# Side-chain substitutions in a minibinder against a DUF4166 protein

The target is a DUF4166 domain-containing protein from Thalassovita.

Target sequence: MDPFGQAIAAQDLIVADVVRRFHDVADTAQYRGTATVERGRGWLVQLILRLAGFPPDQTDAPVMLTLTRTDTGACWQRDFDGHLTTSFLCYDPDSHAIVERLGPFKVTMGIHAAAGRLHVAVIGMRLGPLKLPRLFWPRSDSVEQAGADGRFQFDIAADLPLLGRLIRYHGSVAVAGDDASLSL

Starting binder sequence: SEAAMIRRIGEFLVLLELMLPEHERIVRERGLEDDPEAREMLEINRRFIAEVRRVYEERRRRAQ

Modelled complex:
């Protein structure tokens, strides 16, 4: 299990099977599919996204996710049409929170489930020794669910209180190497 | 590394310093200059920038 899987299990959350399996990686798994990335408007938002290393705009374009379990949690590599990002996740058993190291930031997240969907929210943020006040936390309404086709579907959006929408990305992926559905 | 962390804090400080005038402009454009909640948020912003600057300069000095 990755850190999200550990939090799901510890809280006895009920999520769709495809969501549970996505977070139940034994060693390494790859998911492939498509995603749309919509960057927020404004020069300052664009500067933030550039400095934080977020992918550029794309519409229904290829995505590959490489999920690797590590000694301390998990490593997620996201490939948005050739734009690579890497993050590291760990699980805090005392708070049932997930901590993601993304670029220079550590983002603390809480989860809950509703109607088989996994909801993820930011509940803290740090830059090294600096604890950011809530004024600078991304407001996140991130959802993971089963798509109508049984694929893993995600919709991740982040807003800043001062600047509005930073980014939204949503898409659908399935385990790479499943060729049972391929046509000749 | 400590050097990489110092650089990241410095970049963040620049970003915060760019965001503050934008925050002040938004408050003015919305007519919220006398709103107690808006004033409190500006004060939180200014205090945090001062804290980040202090931490940045302290770490730089120790690393020299």
């Amino acid at each position: 299990m990755d850190p999200f899987g550990q939090a799901i299990a510890a809280q006895d959350l009920i999520v769709a099977d495809v969501v549970r399996r996505f977070h139940d990686v034994a060693d390494t798994a790859q998911y492939r599919g498509t995603a749309t990335v919509e960057r927020g408007r404004g020069w300052l938002v664009q500067l933030i996204l550039r400095l934080a290393g977020f992918p550029p705009d794309q519409t229904d374009a290829p995505v590959m996710l490489t999920l690797t379990r590590t000694d301390t949690g998990a490593c997620w590599q996201r490939d948005f049409d050739g734009h690579l990002t890497t993050s590291f996740l760990c699980y805090d058993p005392d708070s049932h929170a997930i901590v993601e190291r993304l670029g220079p930031f550590k983002v603390t997240m809480g989860i809950h489930a509703a109607a088989g969907r996994l909801h993820v929210a930011v509940i803290g943020m740090r830059l090294g020794p600096l604890k950011l006040p809530r004024l600078f936390w991304p407001r996140s309404d991130s959802v993971e669910q089963a798509g109508a086709d049984g694929r893993f579907q995600f919709d991740i959006a982040a807003d800043l209180p001062l600047l509005g929408r930073l980014i939204r990305y949503h898409g659908s992926v399935a385990v790479a190497g499943d060729d049972a559905s391929l046509s000749l | 590394s400590e050097a990489a962390m110092i650089r990241r804090i410095g970049e963040f400080l620049v970003l915060l310093e760019l965001m503050l005038p934008e925050h002040e402009r938004i408050v003015r454009e919305r007519g919220l200059e006398d709103d107690p909640e808006a004033r409190e948020m500006l004060e939180i912003n200014r205090r945090f920038i001062a804290e980040v600057r202090r931490v940045y300069e302290e770490r730089r000095r120790r690393a020299q």

Nothing here is measured: the structures are predicted, and each effect on binding is a computational judgment of the modelled interface.

## The hydrophobic face of the two helices

The first step is L16E, in binder helix 1. Judged against the baseline, which is the best design so far and at present the starting sequence, it confers greatly diminished predicted binding. L16 rests against target F136, whereas the glutamate variant cannot be placed reliably on the target. A likely reason is the cost of stripping water from a carboxylate beside a nonpolar ring.

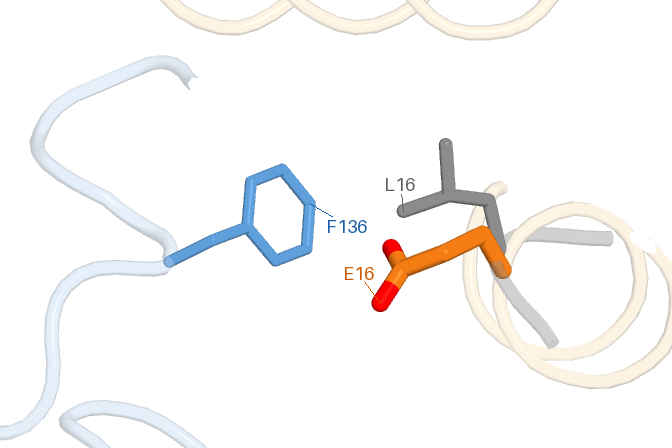
L16E beside target F136, with the old side chain in gray, the new one in orange and the target residue in blue. Here and below, any dashes link polar atoms that lie close in one sampled model; the description keeps to bonds found in a majority of the models.

When I9V is introduced into the baseline, predicted binding declines sharply. I9, also in helix 1, contacts target L127 and L130, and with valine no dependable complex emerges. Valine keeps the branched shape but is one carbon smaller, so it may fall short of these leucines.

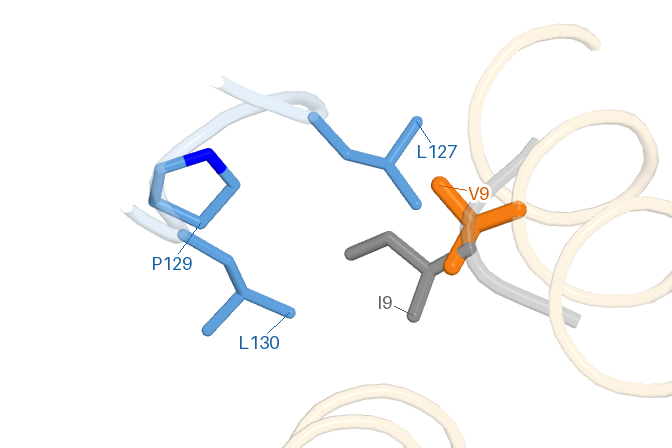
I9V with target L127, P129 and L130.

In helix 2, the computed consequence of F48V is severely weakened binding. The binder's F48 ring lies against target L132, P133 and F136, while the variant's position is uncertain. Valine is hydrophobic too, but probably too small to cover this patch.

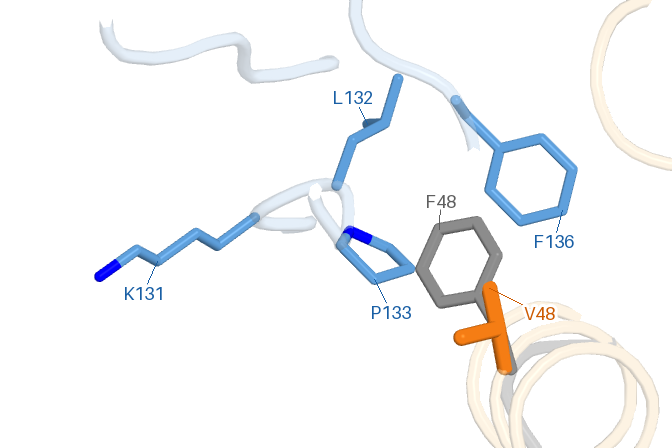
F48V laid onto the earlier design's pose, with target K131, L132, P133 and F136.

Once N45K is introduced, the design is expected to be a much weaker binder. N45, in helix 2, touches target L135, and the lysine variant finds no convincing fit. A long, positively charged side chain plausibly suits this leucine less well than a compact, neutral amide.

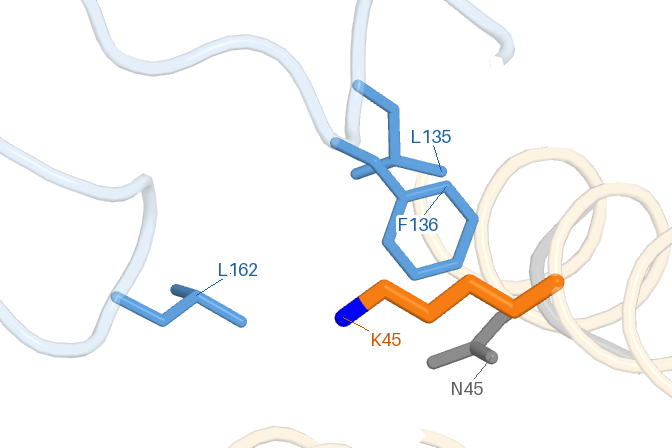
N45K with target L135, F136 and L162.

Compared with the baseline, M5A confers far poorer predicted binding. Near the start of helix 1, M5 lies over target G128; with alanine, the binding arrangement is unresolved. Glycine leaves its backbone accessible, and methionine may supply the reach needed to cover it.

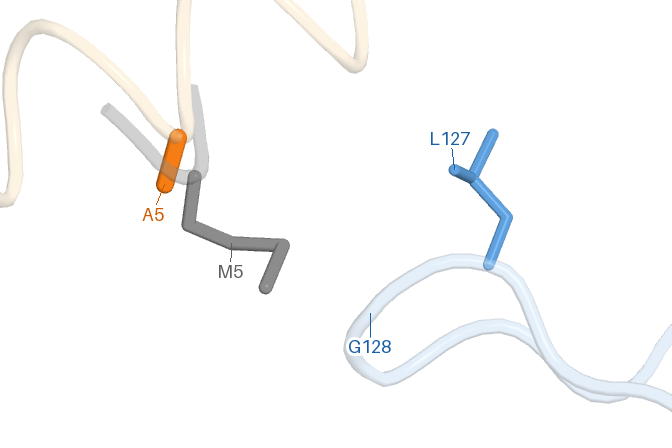
M5A with target L127 and G128.

When L16M is introduced, modelled binding drops steeply. Leucine meets target F136, but the methionine variant yields no trustworthy structure for comparison. Since both glutamate and nonpolar methionine fare badly here, leucine's branched shape may matter as well as its hydrophobicity.

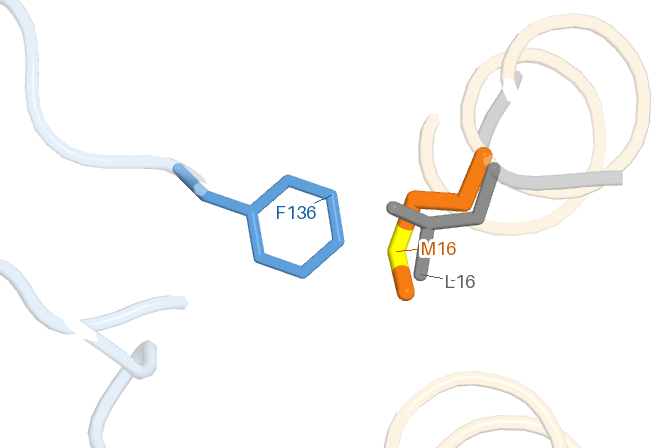
L16M with target F136.

The predicted result of L15M is greatly weakened binding. L15, in helix 1, sits against L47 and I48 on a target helix, and the variant has no clear placement. Flexible methionine may fit less snugly. Such large losses from conservative substitutions also suggest that the starting design, still the baseline, has little margin.

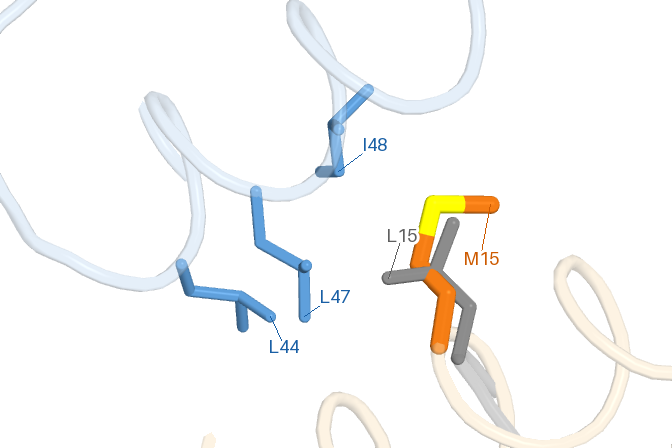
L15M with target L44, L47 and I48.

Once I44T is introduced into helix 2, the design becomes a much tighter binder in the prediction. Threonine contacts target P133 just as isoleucine does, and the differences appear elsewhere. Binder I9 gains target P129, binder E22 gains target L44, and binder H23 gains target L163, while binder L15 and M19 lose target L47 and L163, respectively. The smaller side chain may let the helices settle differently, although the local contact does not explain the gain. I44T is carried into the baseline.

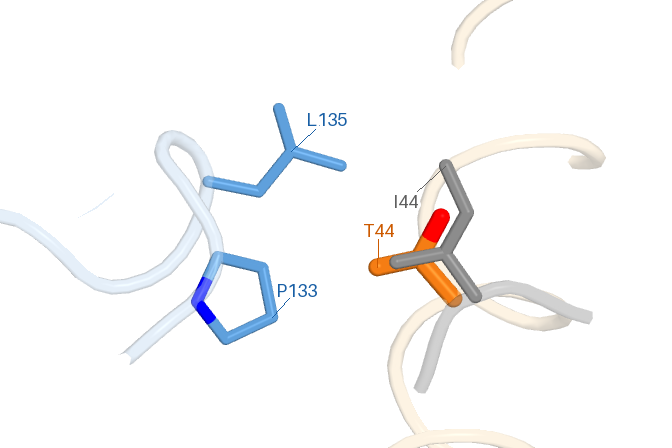
I44T with target P133 and L135.

Judged against this new baseline, F48Q confers greatly diminished predicted binding. Phenylalanine spans target L132, P133 and F136, whereas the glutamine variant cannot be positioned with confidence. A polar amide is presumably a poor replacement for a broad ring among these nonpolar residues.

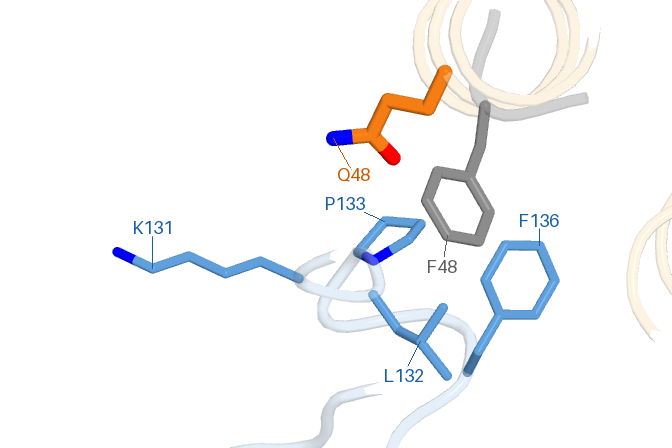
F48Q with target K131, L132, P133 and F136.

## Contacts around the target's L44 helix

When L15K is introduced into the baseline, computed binding falls a long way. Binder L15 now contacts target I48, and with lysine no reliable bound arrangement appears. A charge beside isoleucine is probably costly, although the earlier loss with methionine suggests that shape also counts.

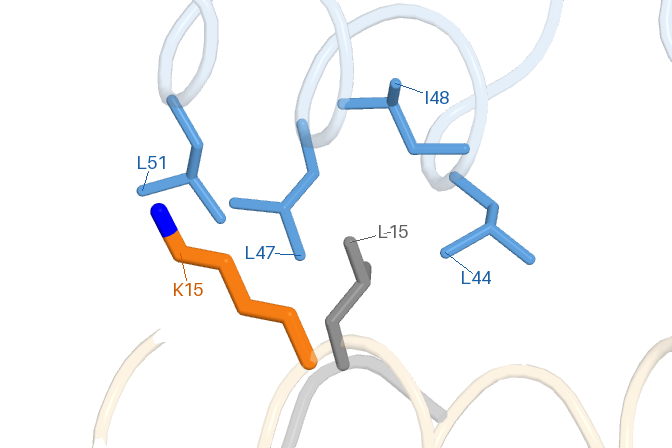
L15K laid onto the earlier design's pose, with target L44, L47, I48 and L51.

The expected consequence of E22A is much weaker binding. E22, in helix 1, leans on target L44, whereas alanine only grazes target L44 and L163. Binder R30 also loses its hydrogen bond to the backbone of target L162. Glutamate's methylene groups can pack against a leucine while its charge stays in water, and that support may help hold R30 in place.

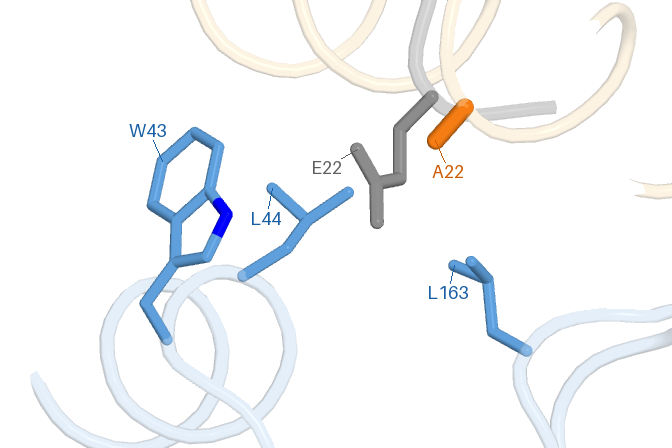
E22A with target W43, L44 and L163.

## The target loops at P104 and L130

Once E51Y is introduced into helix 2, the design is predicted to bind about as tightly as before. Binder E51 only brushes target L130, while tyrosine makes fuller contact with it. Binder M5 and F12 also gain target P129 and L130, respectively. The added contacts bring no clear benefit, for reasons the structure does not reveal, and the baseline keeps E51.

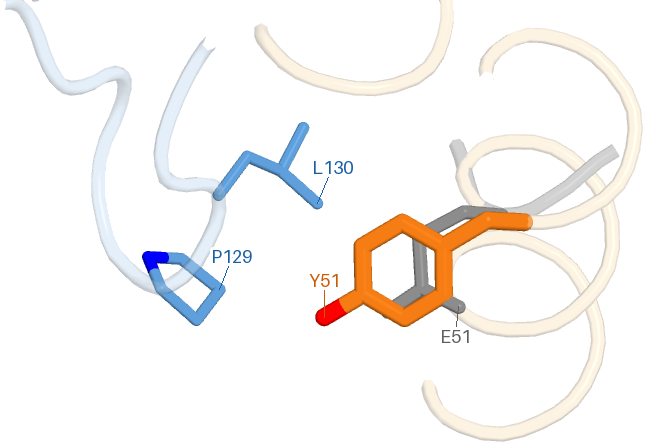
E51Y with target P129 and L130.

Relative to the baseline, R8H in helix 1 confers improved predicted binding. Both side chains lie against target P104, so the contacts alone do not explain the difference. A compact, mostly neutral imidazole may suit the proline ring better than flexible, charged arginine. R8H joins I44T in the baseline.

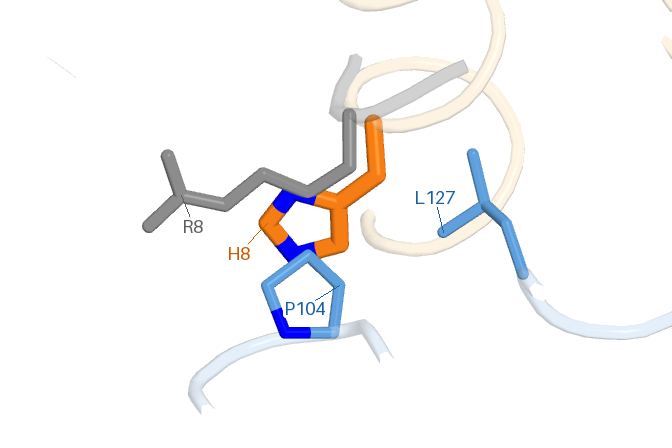
R8H with target P104 and L127.

When I9W is introduced, predicted binding declines steeply. Tryptophan keeps isoleucine's contacts with target L127, P129 and L130, but the surrounding interface shifts. Binder M5 moves from target G128 to P104, and binder L15 gains target L47 and L51, while binder M41 and V52 lose target L162 and L130, respectively. The bulky ring may push helix 2 out of its fit. Together with I9V, this suggests a narrow size preference at position 9.

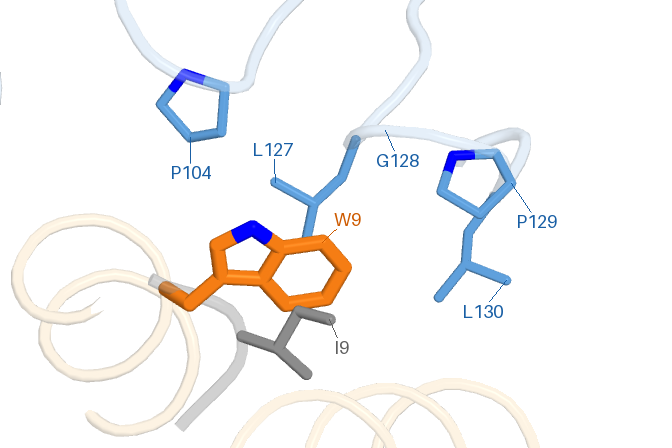
I9W with target P104, L127, G128, P129 and L130.

## The patch around target L135 and F136

The modelled consequence of F48H is severely weakened binding. Phenylalanine covers target L132, P133 and F136, but the histidine variant has no well-defined place on the target. An aromatic ring alone is apparently insufficient, perhaps because imidazole is smaller and more polar than phenyl.

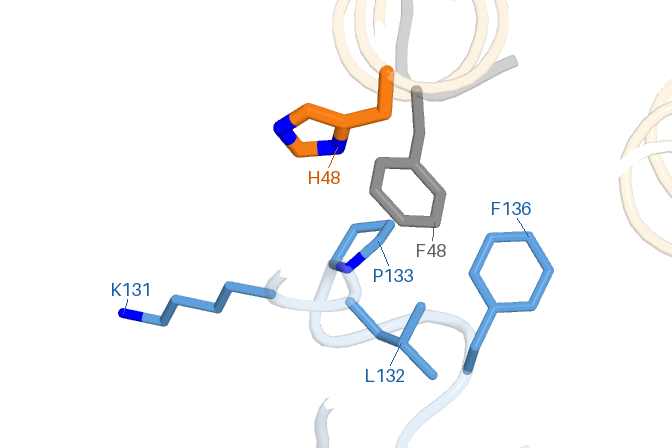
F48H with target K131, L132, P133 and F136.

Once N45H is introduced, the design is expected to become a tighter binder. In this baseline N45 touches target L135 and F136, and histidine keeps both partners. The contacts leave the cause open, but a flat ring may offer more surface than the amide without the full charge of lysine. N45H is carried forward with R8H and I44T.

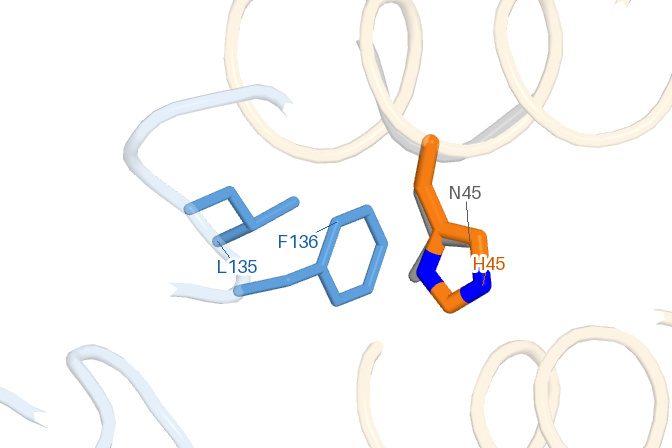
N45H with target L135 and F136.

Judged against the updated baseline, H23N confers essentially no change in predicted binding. H23, in helix 1, reaches target L135, L162 and L163, whereas asparagine retains only L162. Binder M41 gains target P161, which may offset the loss. The baseline keeps H23.

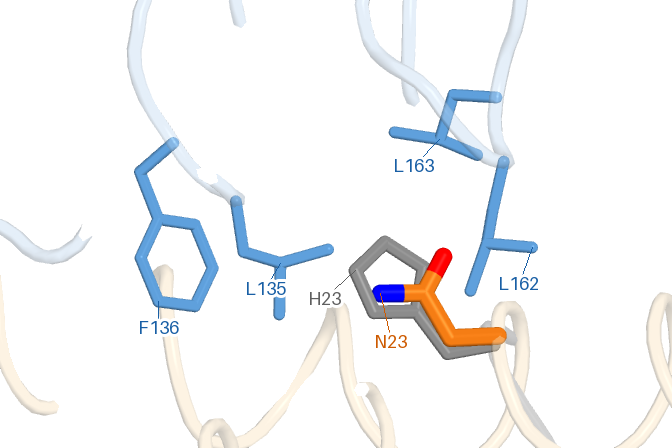
H23N with target L135, F136, L162 and L163.

When F48L is introduced, computed binding declines. Leucine holds on to target P133 and F136 but gives up the ring's contacts with K131 and L132. Target L135 also loses binder H23 and H45 while gaining binder T44. Leucine seems to fill part of the space that phenylalanine occupies. The loss is milder than with valine, glutamine or histidine, although those steps start from different baselines, and F48 stays.

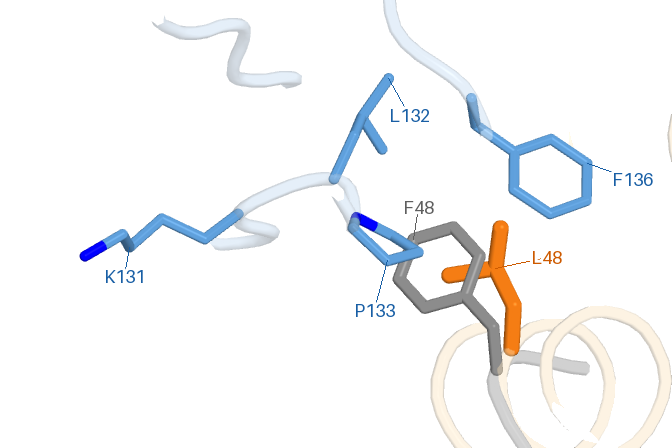
F48L with target K131, L132, P133 and F136.

## The interface as a whole

The best design combines R8H, I44T and N45H. Its complex is modelled with confidence, and its predicted binding is far better than that of the starting design.

Final binder sequence: SEAAMIRHIGEFLVLLELMLPEHERIVRERGLEDDPEAREMLETHRRFIAEVRRVYEERRRRAQ

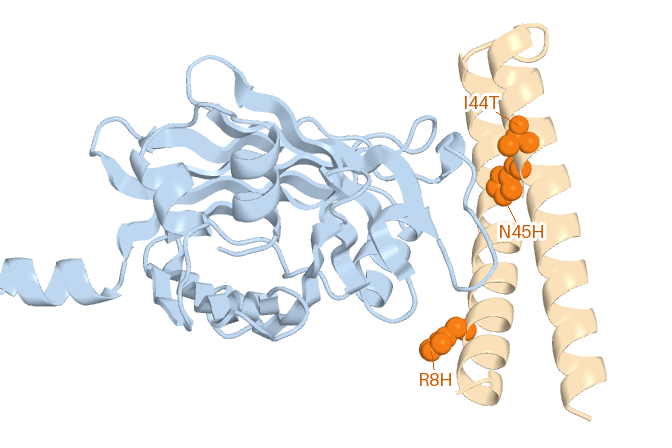
The final complex, with the target in pale blue, the binder in pale orange and the side chains that differ from the start as orange spheres.

Against this leucine-rich surface, the predictions favor closely fitted nonpolar side chains. On binder helix 1, these are M5 over target G128, I9 against target L127, P129 and L130, L15 against target I48, and L16 against target F136. On helix 2, they favor the large nonpolar ring of F48 across target K131, L132, P133 and F136. Binder F12, M19, V52 and V55 also line the interface, but no step tests them.

Around these positions, the predictions favor compact polar residues on the binder: threonine at 44 beside target P133, histidine at 8 beside target P104, and histidine at 45 beside target L135 and F136. They also favor keeping the reach of binder E22 toward target L44. Binder positions 23 and 51 tolerate asparagine and tyrosine, respectively, without clear gain.

The binder substitutions to avoid, by these predictions, are glutamate at 16, lysine at 15 or 45, methionine in place of L15 or L16, alanine at 5 or 22, a smaller or much larger residue at 9, and a smaller or more polar residue at 48.